Biochemist: The target is the YopX protein domain-containing protein from Lactobacillus: MNDQIKRGVVYNKVVNGRRFVVTRNGFDVSPEERKFYKNLARDWYCGYMQILPSDKEYALLRDDEDDLNGFYESDHIGDIYGIGGITFMGKFKIWPYEGYYLGFDTAHYFSRDVTEEEVIKATLDMEKGLEK

The starting minibinder is: GKVTRAEKEAAKLLERLAKEAQAELRRYAEENGMSERSKQRILDLLERIEKNARAVRKGRRPRPVYLFGPEPGDPTLDMEDAFIAVEAILEAMQ

Predicted structure:
Amino acid sequence: MNDQIKRGVVYNKVVNGRRFVVTRNGFDVSPEERKFYKNLARDWYCGYMQILPSDKEYALLRDDEDDLNGFYESDHIGDIYGIGGITFMGKFKIWPYEGYYLGFDTAHYFSRDVTEEEVIKATLDMEKGLEK
Amino acid sequence: GKVTRAEKEAAKLLERLAKEAQAELRRYAEENGMSERSKQRILDLLERIEKNARAVRKGRRPRPVYLFGPEPGDPTLDMEDAFIAVEAILEAMQ
Repeated sequence: MNDQIKRGVVYNKVVNGRRFVVTRNGFDVSPEERKFYKNLARDWYCGYMQILPSDKEYALLRDDEDDLNGFYESDHIGDIYGIGGITFMGKFKIWPYEGYYLGFDTAHYFSRDVTEEEVIKATLDMEKGLEK
Repeated sequence: GKVTRAEKEAAKLLERLAKEAQAELRRYAEENGMSERSKQRILDLLERIEKNARAVRKGRRPRPVYLFGPEPGDPTLDMEDAFIAVEAILEAMQ
């Protein structure tokens, strides 16, 4: 039995043609350093939901993050939150992930105790915020 | 939007705390034999916080600070998170 948590892509599923990806990320932090970072030095997660050309939100996406304020001011995008709000809007170009995604992360103090399972659920729940 | 008076005052305090933390960490590392890698990574974070806070004090709108390094997509700290980080670092040396 191995209790170590694996970094990298920890969830990657296509549901009704839409990809959901969760990554576990971390910085190698020595035991010596850890006391200075406390909960900030833990691994963190990113959750990503693909936005498809058929989604109304597709027209609002850009290749970078330079206007997330404009993103949040859109009436229909404001319902997609993840955990703590969207912190990523962009395109993945590497197979099999090609496409546009919205994402959030858990590297903030308020999300320091969020579990991998909670991130996966929150990522899947982002779909509920899409305008129908 | 312009930087508010409250934001400038908070930034002044954060800049001061980040500077203090850098000085204390250098002393702590020398006294406790802290590795250069560990010391420098924490100093780099504190410097990013200090420089951002200084810019806000001088009138720049607040911007997020990278927690670990300036890689695209890495998490960032807003000013409140930066206060928490600096306080945690200072507390760890007590």

All structures and effects on binding here are computed, and none has been tested experimentally.

The first design mutates the binder from Y to V at position 28, F to Y at 68 and A to L at 88. True or false: it binds less tightly than the start.

Structural biologist: True, by prediction. Neither sequence settles into a reliable pose, so contacts cannot explain why. The start remains the working design.

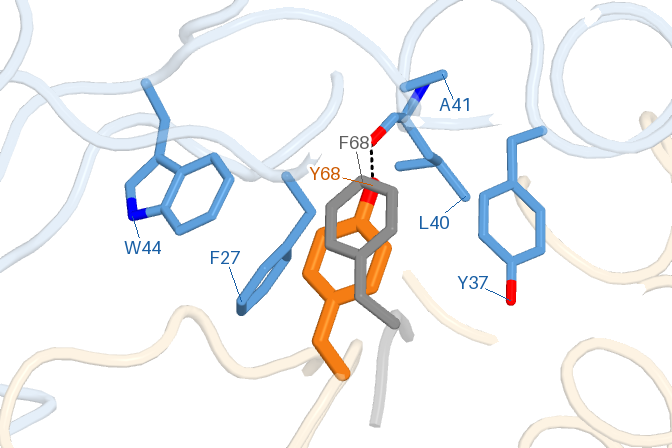
F to Y at binder position 68 near target F27, Y37 and W44, with the old side chain gray, the new orange and target residues blue. Dashes in these pictures mark polar contacts in a single prediction; the description keeps to bonds found in a majority of the models.

Biochemist: Are D to Q at position 74, A to D at 88 and A to G at 92 favourable or unfavourable?

Structural biologist: Strongly favourable in the prediction, and this becomes the working design. A defined pose emerges. D88, in the binder's third helix, nestles against target Y37, K38 and N39, hydrogen-bonding to the N39 side chain and the K38 and N39 backbone. A carboxylate suits such a loop's amide groups. Q74 and G92 only graze the target, though no mutation is tested alone.

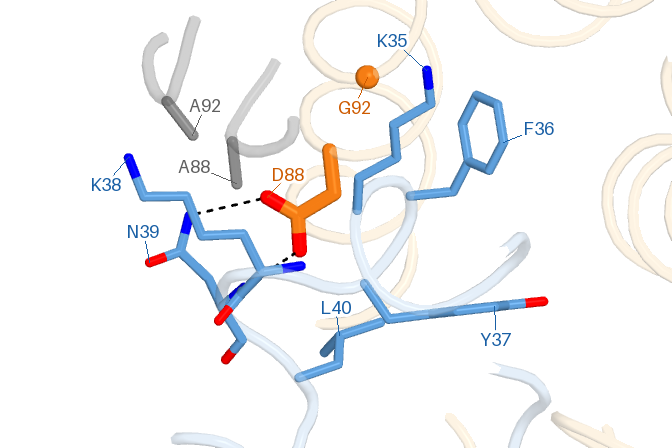
A to D at binder position 88 and A to G at 92, beside target K35 through L40.

Biochemist: Would swapping in R to W at position 63, P to H at 70 and G to Y at 92 improve our hit?

Structural biologist: No, a predicted setback. H70 gains contacts with target E65, F88 and M89, and Y92 with K35 and F36. But W63 gives up the arginine's contact with target Y72, and binder Y28 loses its hydrogen bond to target K35.

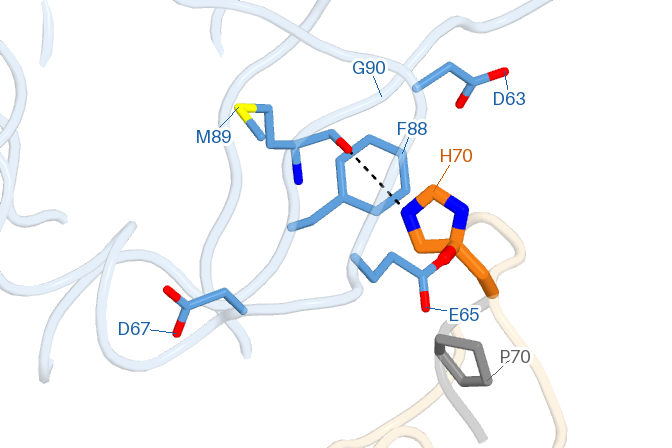
P to H at binder position 70, near target E65, F88 and M89.

Biochemist: Is L to F at position 45 harmful or helpful?

Structural biologist: Very harmful, as modelled. This second-helix leucine rests on target Y37. Phenylalanine also reaches target L40, which binder I84 then loses, so the ring may crowd its neighbours.

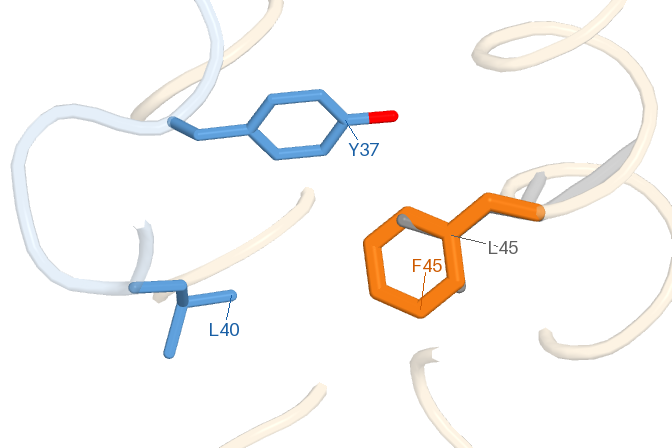
L to F at binder position 45 beside target Y37 and L40, with the old binder laid onto the new pose.

Biochemist: True or false: A to V at position 85 weakens binding.

Structural biologist: True, with a large predicted loss. Valine presses on target L40, which alanine only brushes, while binder I84 loses target L40 and binder D88 loses target Y37. The third helix seems to need a small residue here.

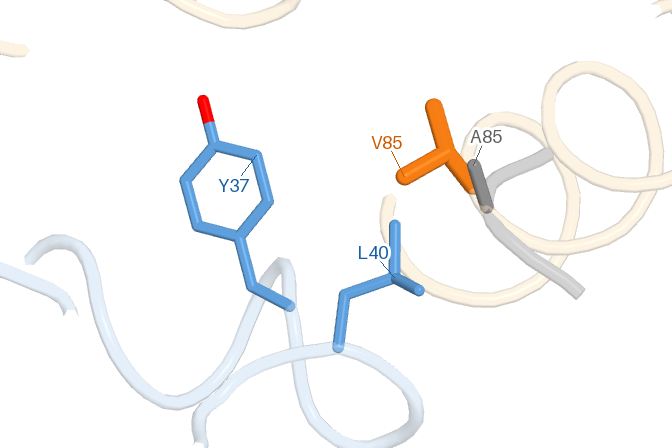
A to V at binder position 85, near target Y37 and L40.

Biochemist: Is T to S at position 76 favourable or unfavourable?

Structural biologist: Highly unfavourable, by prediction. Serine keeps hydrogen bonds to target D105 and H108, but loses the packing on T87 and the backbone bond to D105. Threonine's methyl group probably helps seat this binder loop.

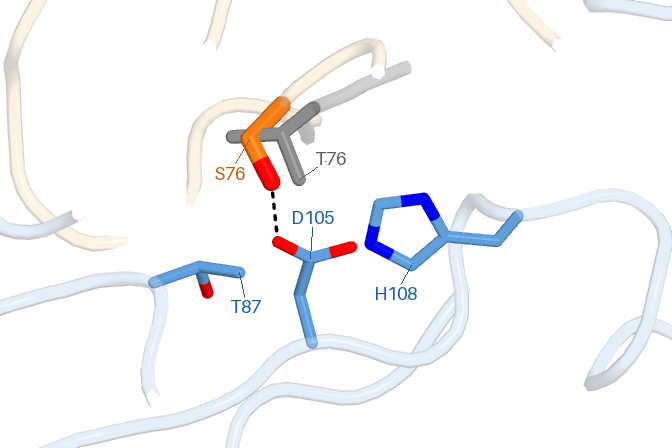
T to S at binder position 76, near target T87, D105 and H108.

Biochemist: Would I to W at position 42, L to K at 45 and D to R at 88 be an upgrade?

Structural biologist: No, a major predicted setback. W42 extends from target F36 to E33, Y37 and L40, but K45 leaves Y37, and R88 loses the aspartate's hydrogen bonds. A long cation looks poorly matched to that loop.

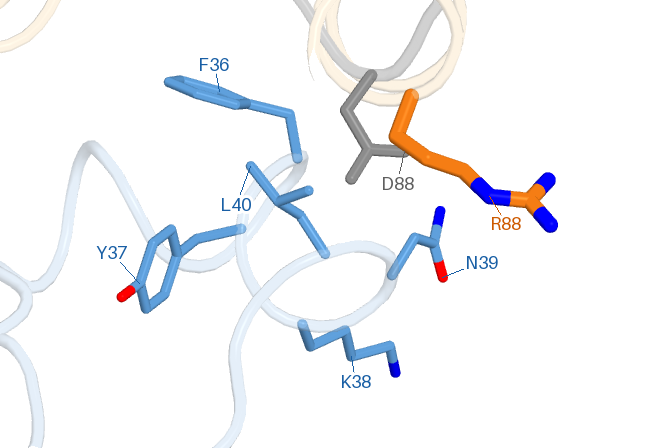
D to R at binder position 88, near target Y37 through L40.

Biochemist: Do D to A at position 44, G to H at 73 and I to R at 84 harm or help?

Structural biologist: They are predicted to do considerable harm. Position 44 has no lasting contact either way. H73 forfeits glycine's backbone hydrogen bonds to target W44 and Y48, and takes binder P72's place on target F88 and F92. R84 keeps target Y109 but loses L40.

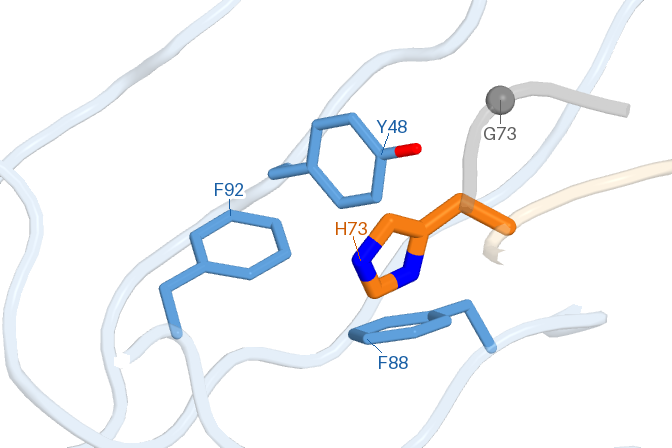
G to H at binder position 73 near target Y48, F88 and F92, with the old binder laid onto the new pose.

Biochemist: True or false: R to K at position 60, Q to T at 74 and A to L at 85 loosen binding.

Structural biologist: True, and substantially in the model. Positions 60 and 74 contribute little contact before or after. L85 pushes against target Y37 and L40, while binder E80 loses target Y109. That fits the crowding suspected with valine.

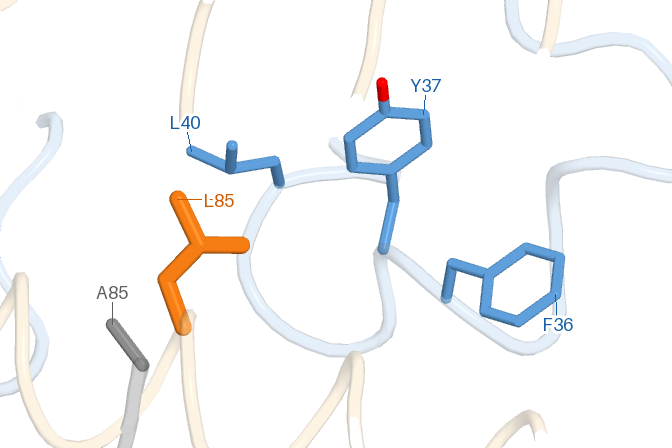
A to L at binder position 85, near target F36, Y37 and L40.

Biochemist: Are R to Y at position 37, D to V at 81 and D to F at 88 favourable or unfavourable?

Structural biologist: Very unfavourable, as computed. The binder loses R37's salt bridge to target E33, D81's hydrogen bonds to target H108 and Y109, and D88's to target K38 and N39. The replacements offer some packing, which apparently cannot compensate.

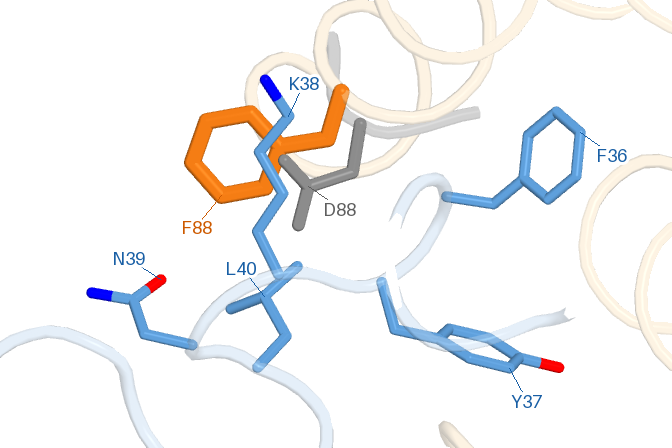
D to F at binder position 88, near target K38, N39 and L40.

Biochemist: Would swapping in P to H at position 75 improve our hit?

Structural biologist: No, a large step back in the prediction. Histidine keeps proline's contact with target W44 and adds F27 and A107, but binder F68 and P72 lose target V29 and F88, respectively. Proline's rigidity may hold the loop in shape.

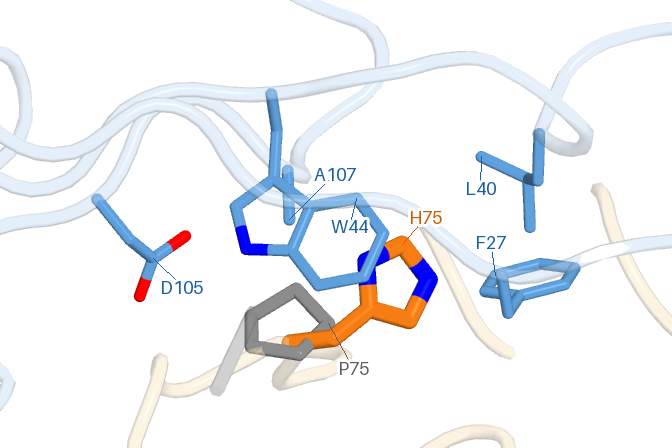
P to H at binder position 75, near target F27, W44 and A107.

Biochemist: Is Y to H at position 66 harmful or helpful?

Structural biologist: Helpful, by prediction, so it joins the working design. This loop tyrosine lies against target L68, whereas histidine merely skims E65. A smaller polar ring might suit that acidic neighbourhood, but the contacts don't explain the gain.

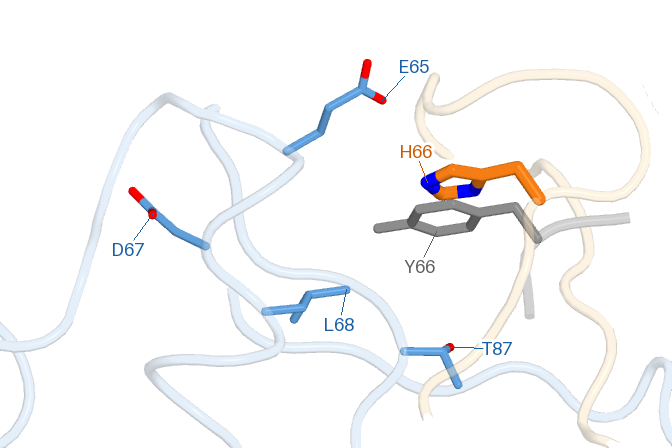
Y to H at binder position 66, near target E65, D67 and L68.

Biochemist: True or false: R to Q at position 37, L to F at 45 and D to E at 88 weaken binding.

Structural biologist: True, predicted binding falls. Q37 loses the salt bridge to target E33, and F45 again reaches target L40. The longer E88 keeps hydrogen bonds to the target's K38 and N39 backbone, but loses those to the L40 backbone and N39 side chain.

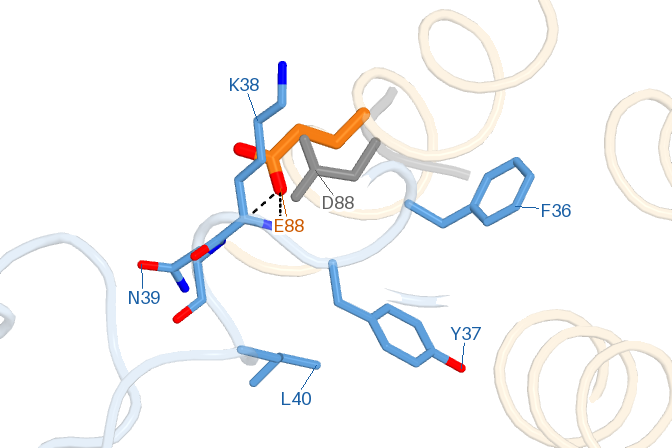
D to E at binder position 88, near target K38, N39 and L40.

Biochemist: Are S to N at position 35, G to H at 73 and L to N at 77 favourable or unfavourable?

Structural biologist: Strongly unfavourable in the model. N35 loses serine's side-chain hydrogen bond to target E32, though N77 gains one to the target's A107 backbone. H73 again sacrifices the bonds to target W44 and Y48, suggesting that the loop needs glycine to approach so closely.

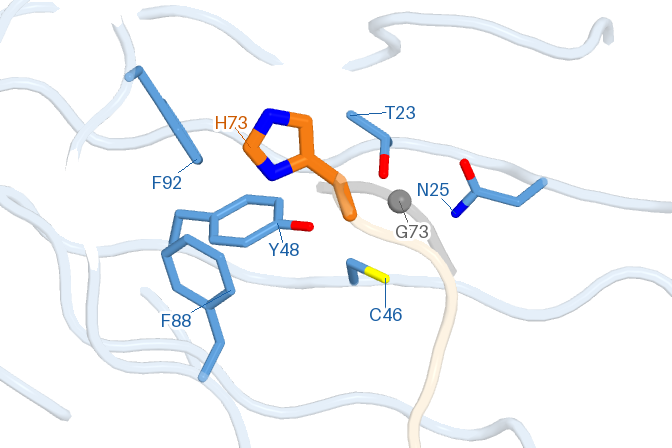
G to H at binder position 73, near target Y48, F88 and F92.

Biochemist: Would D to E at position 81 be an improvement?

Structural biologist: No, a predicted setback. Glutamate still hydrogen-bonds to target H108 but misses the Y109 backbone, and binder T76, E80 and I84 lose contacts too. The charge is unchanged, so length probably matters.

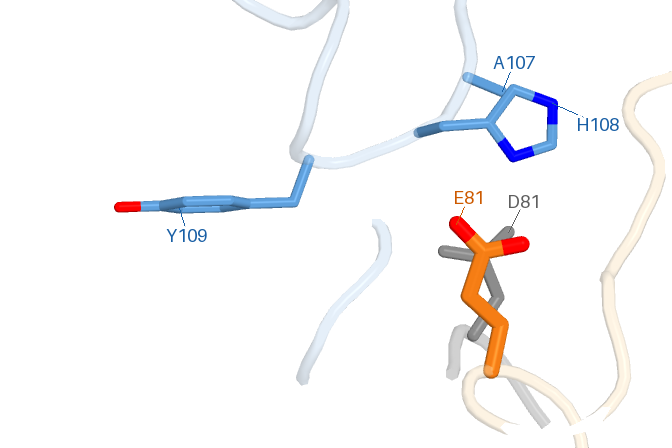
D to E at binder position 81, near target H108 and Y109.

Biochemist: Are R to K at position 60, T to S at 76 and G to A at 92 harmful or helpful?

Structural biologist: Very harmful, by prediction. K60 drops a faint contact with target N69, and S76 loses target T87 and D105. A92 trades a backbone hydrogen bond to target K35 for packing on K35 and F36, while binder D88's bonding thins. The serine does badly alone, so the others' share is unclear.

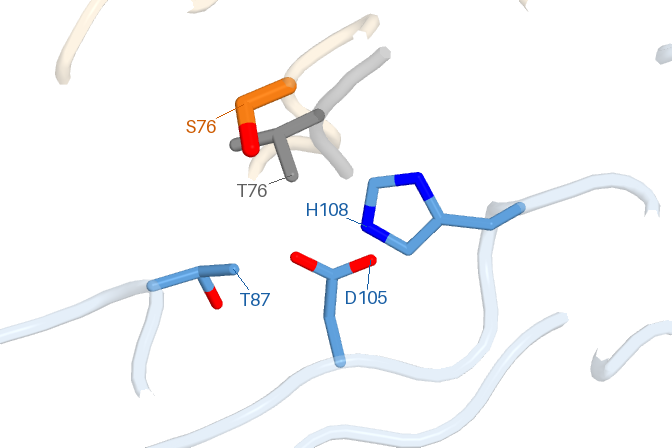
T to S at binder position 76, beside target T87, D105 and H108.

Biochemist: True or false: Y to F at position 28, P to D at 70 and D to N at 88 weaken binding.

Structural biologist: True, the predicted drop is large. In the first helix, F28 stays on target F36 but lacks the hydroxyl that bonds to K35. D70 loses target E65, possibly through charge repulsion. N88 loses all of aspartate's hydrogen bonds despite its similar size, hinting that charge counts there.

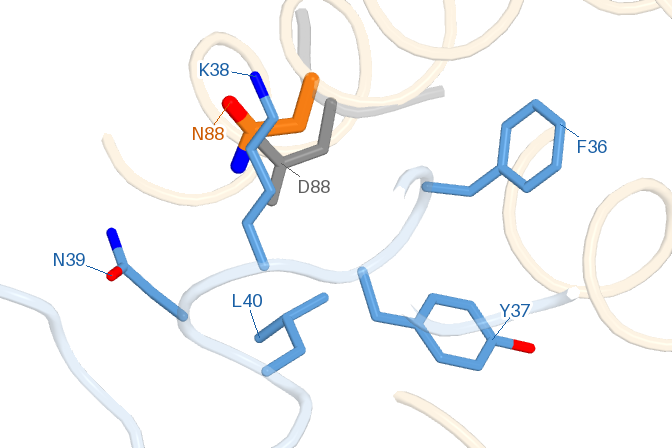
D to N at binder position 88, near target K38, N39 and L40.

Biochemist: Are R to Y at position 61, P to A at 72 and I to E at 84 favourable or unfavourable?

Structural biologist: Highly unfavourable, as predicted, and no reliable pose remains. In the working design, R61 has no lasting contact, but P72 sits on target F88 and F92, and I84 on target L40 and Y109. Disturbing both hydrophobic patches is a plausible cause.

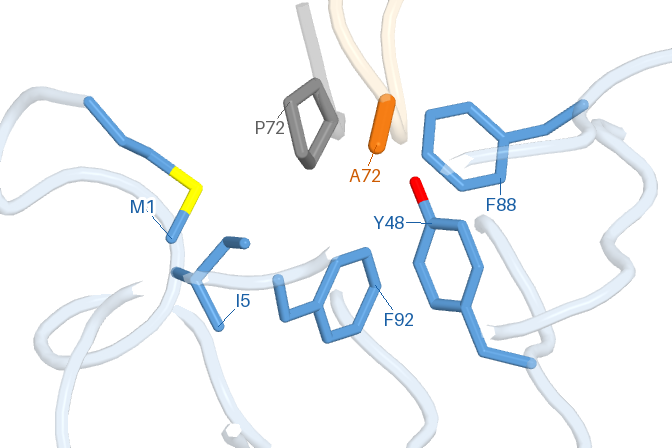
P to A at binder position 72 near target F88 and F92, with the variant laid onto the earlier design's pose.

Biochemist: Which design is best overall?

Structural biologist: The one carrying H66, Q74, D88 and G92, with a confidently modelled interface and far better predicted binding than the start: GKVTRAEKEAAKLLERLAKEAQAELRRYAEENGMSERSKQRILDLLERIEKNARAVRKGRRPRPVHLFGPEPGQPTLDMEDAFIAVEDILEGMQ

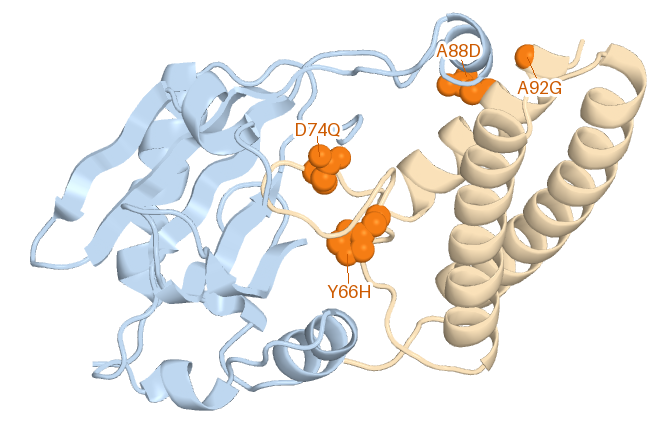
The final complex, with the target pale blue, the binder pale orange and side chains that differ from the start as orange spheres.

Biochemist: What does this target want from a binder?

Structural biologist: The predictions favor short acidic side chains at binder positions 88 and 81, facing the target's K38–L40 loop and H108–Y109, respectively. Binder S35, R37, S38 and R41 supply polar partners for target E32 and E33. Hydrophobic contact comes from binder Y28 and I42 on target F36, L45 on target Y37, and I84 on target L40 and Y109.

In the binder's loop, they favor histidine over tyrosine at 66, prolines at 72 and 75 against target aromatics, glycine at 73 and threonine at 76. Avoid extra bulk at 45 and 85, lengthening either aspartate, and trading hydrogen bonds for packing. Mutations tested only in groups are less certain guides, but added contact at one position repeatedly comes with losses elsewhere.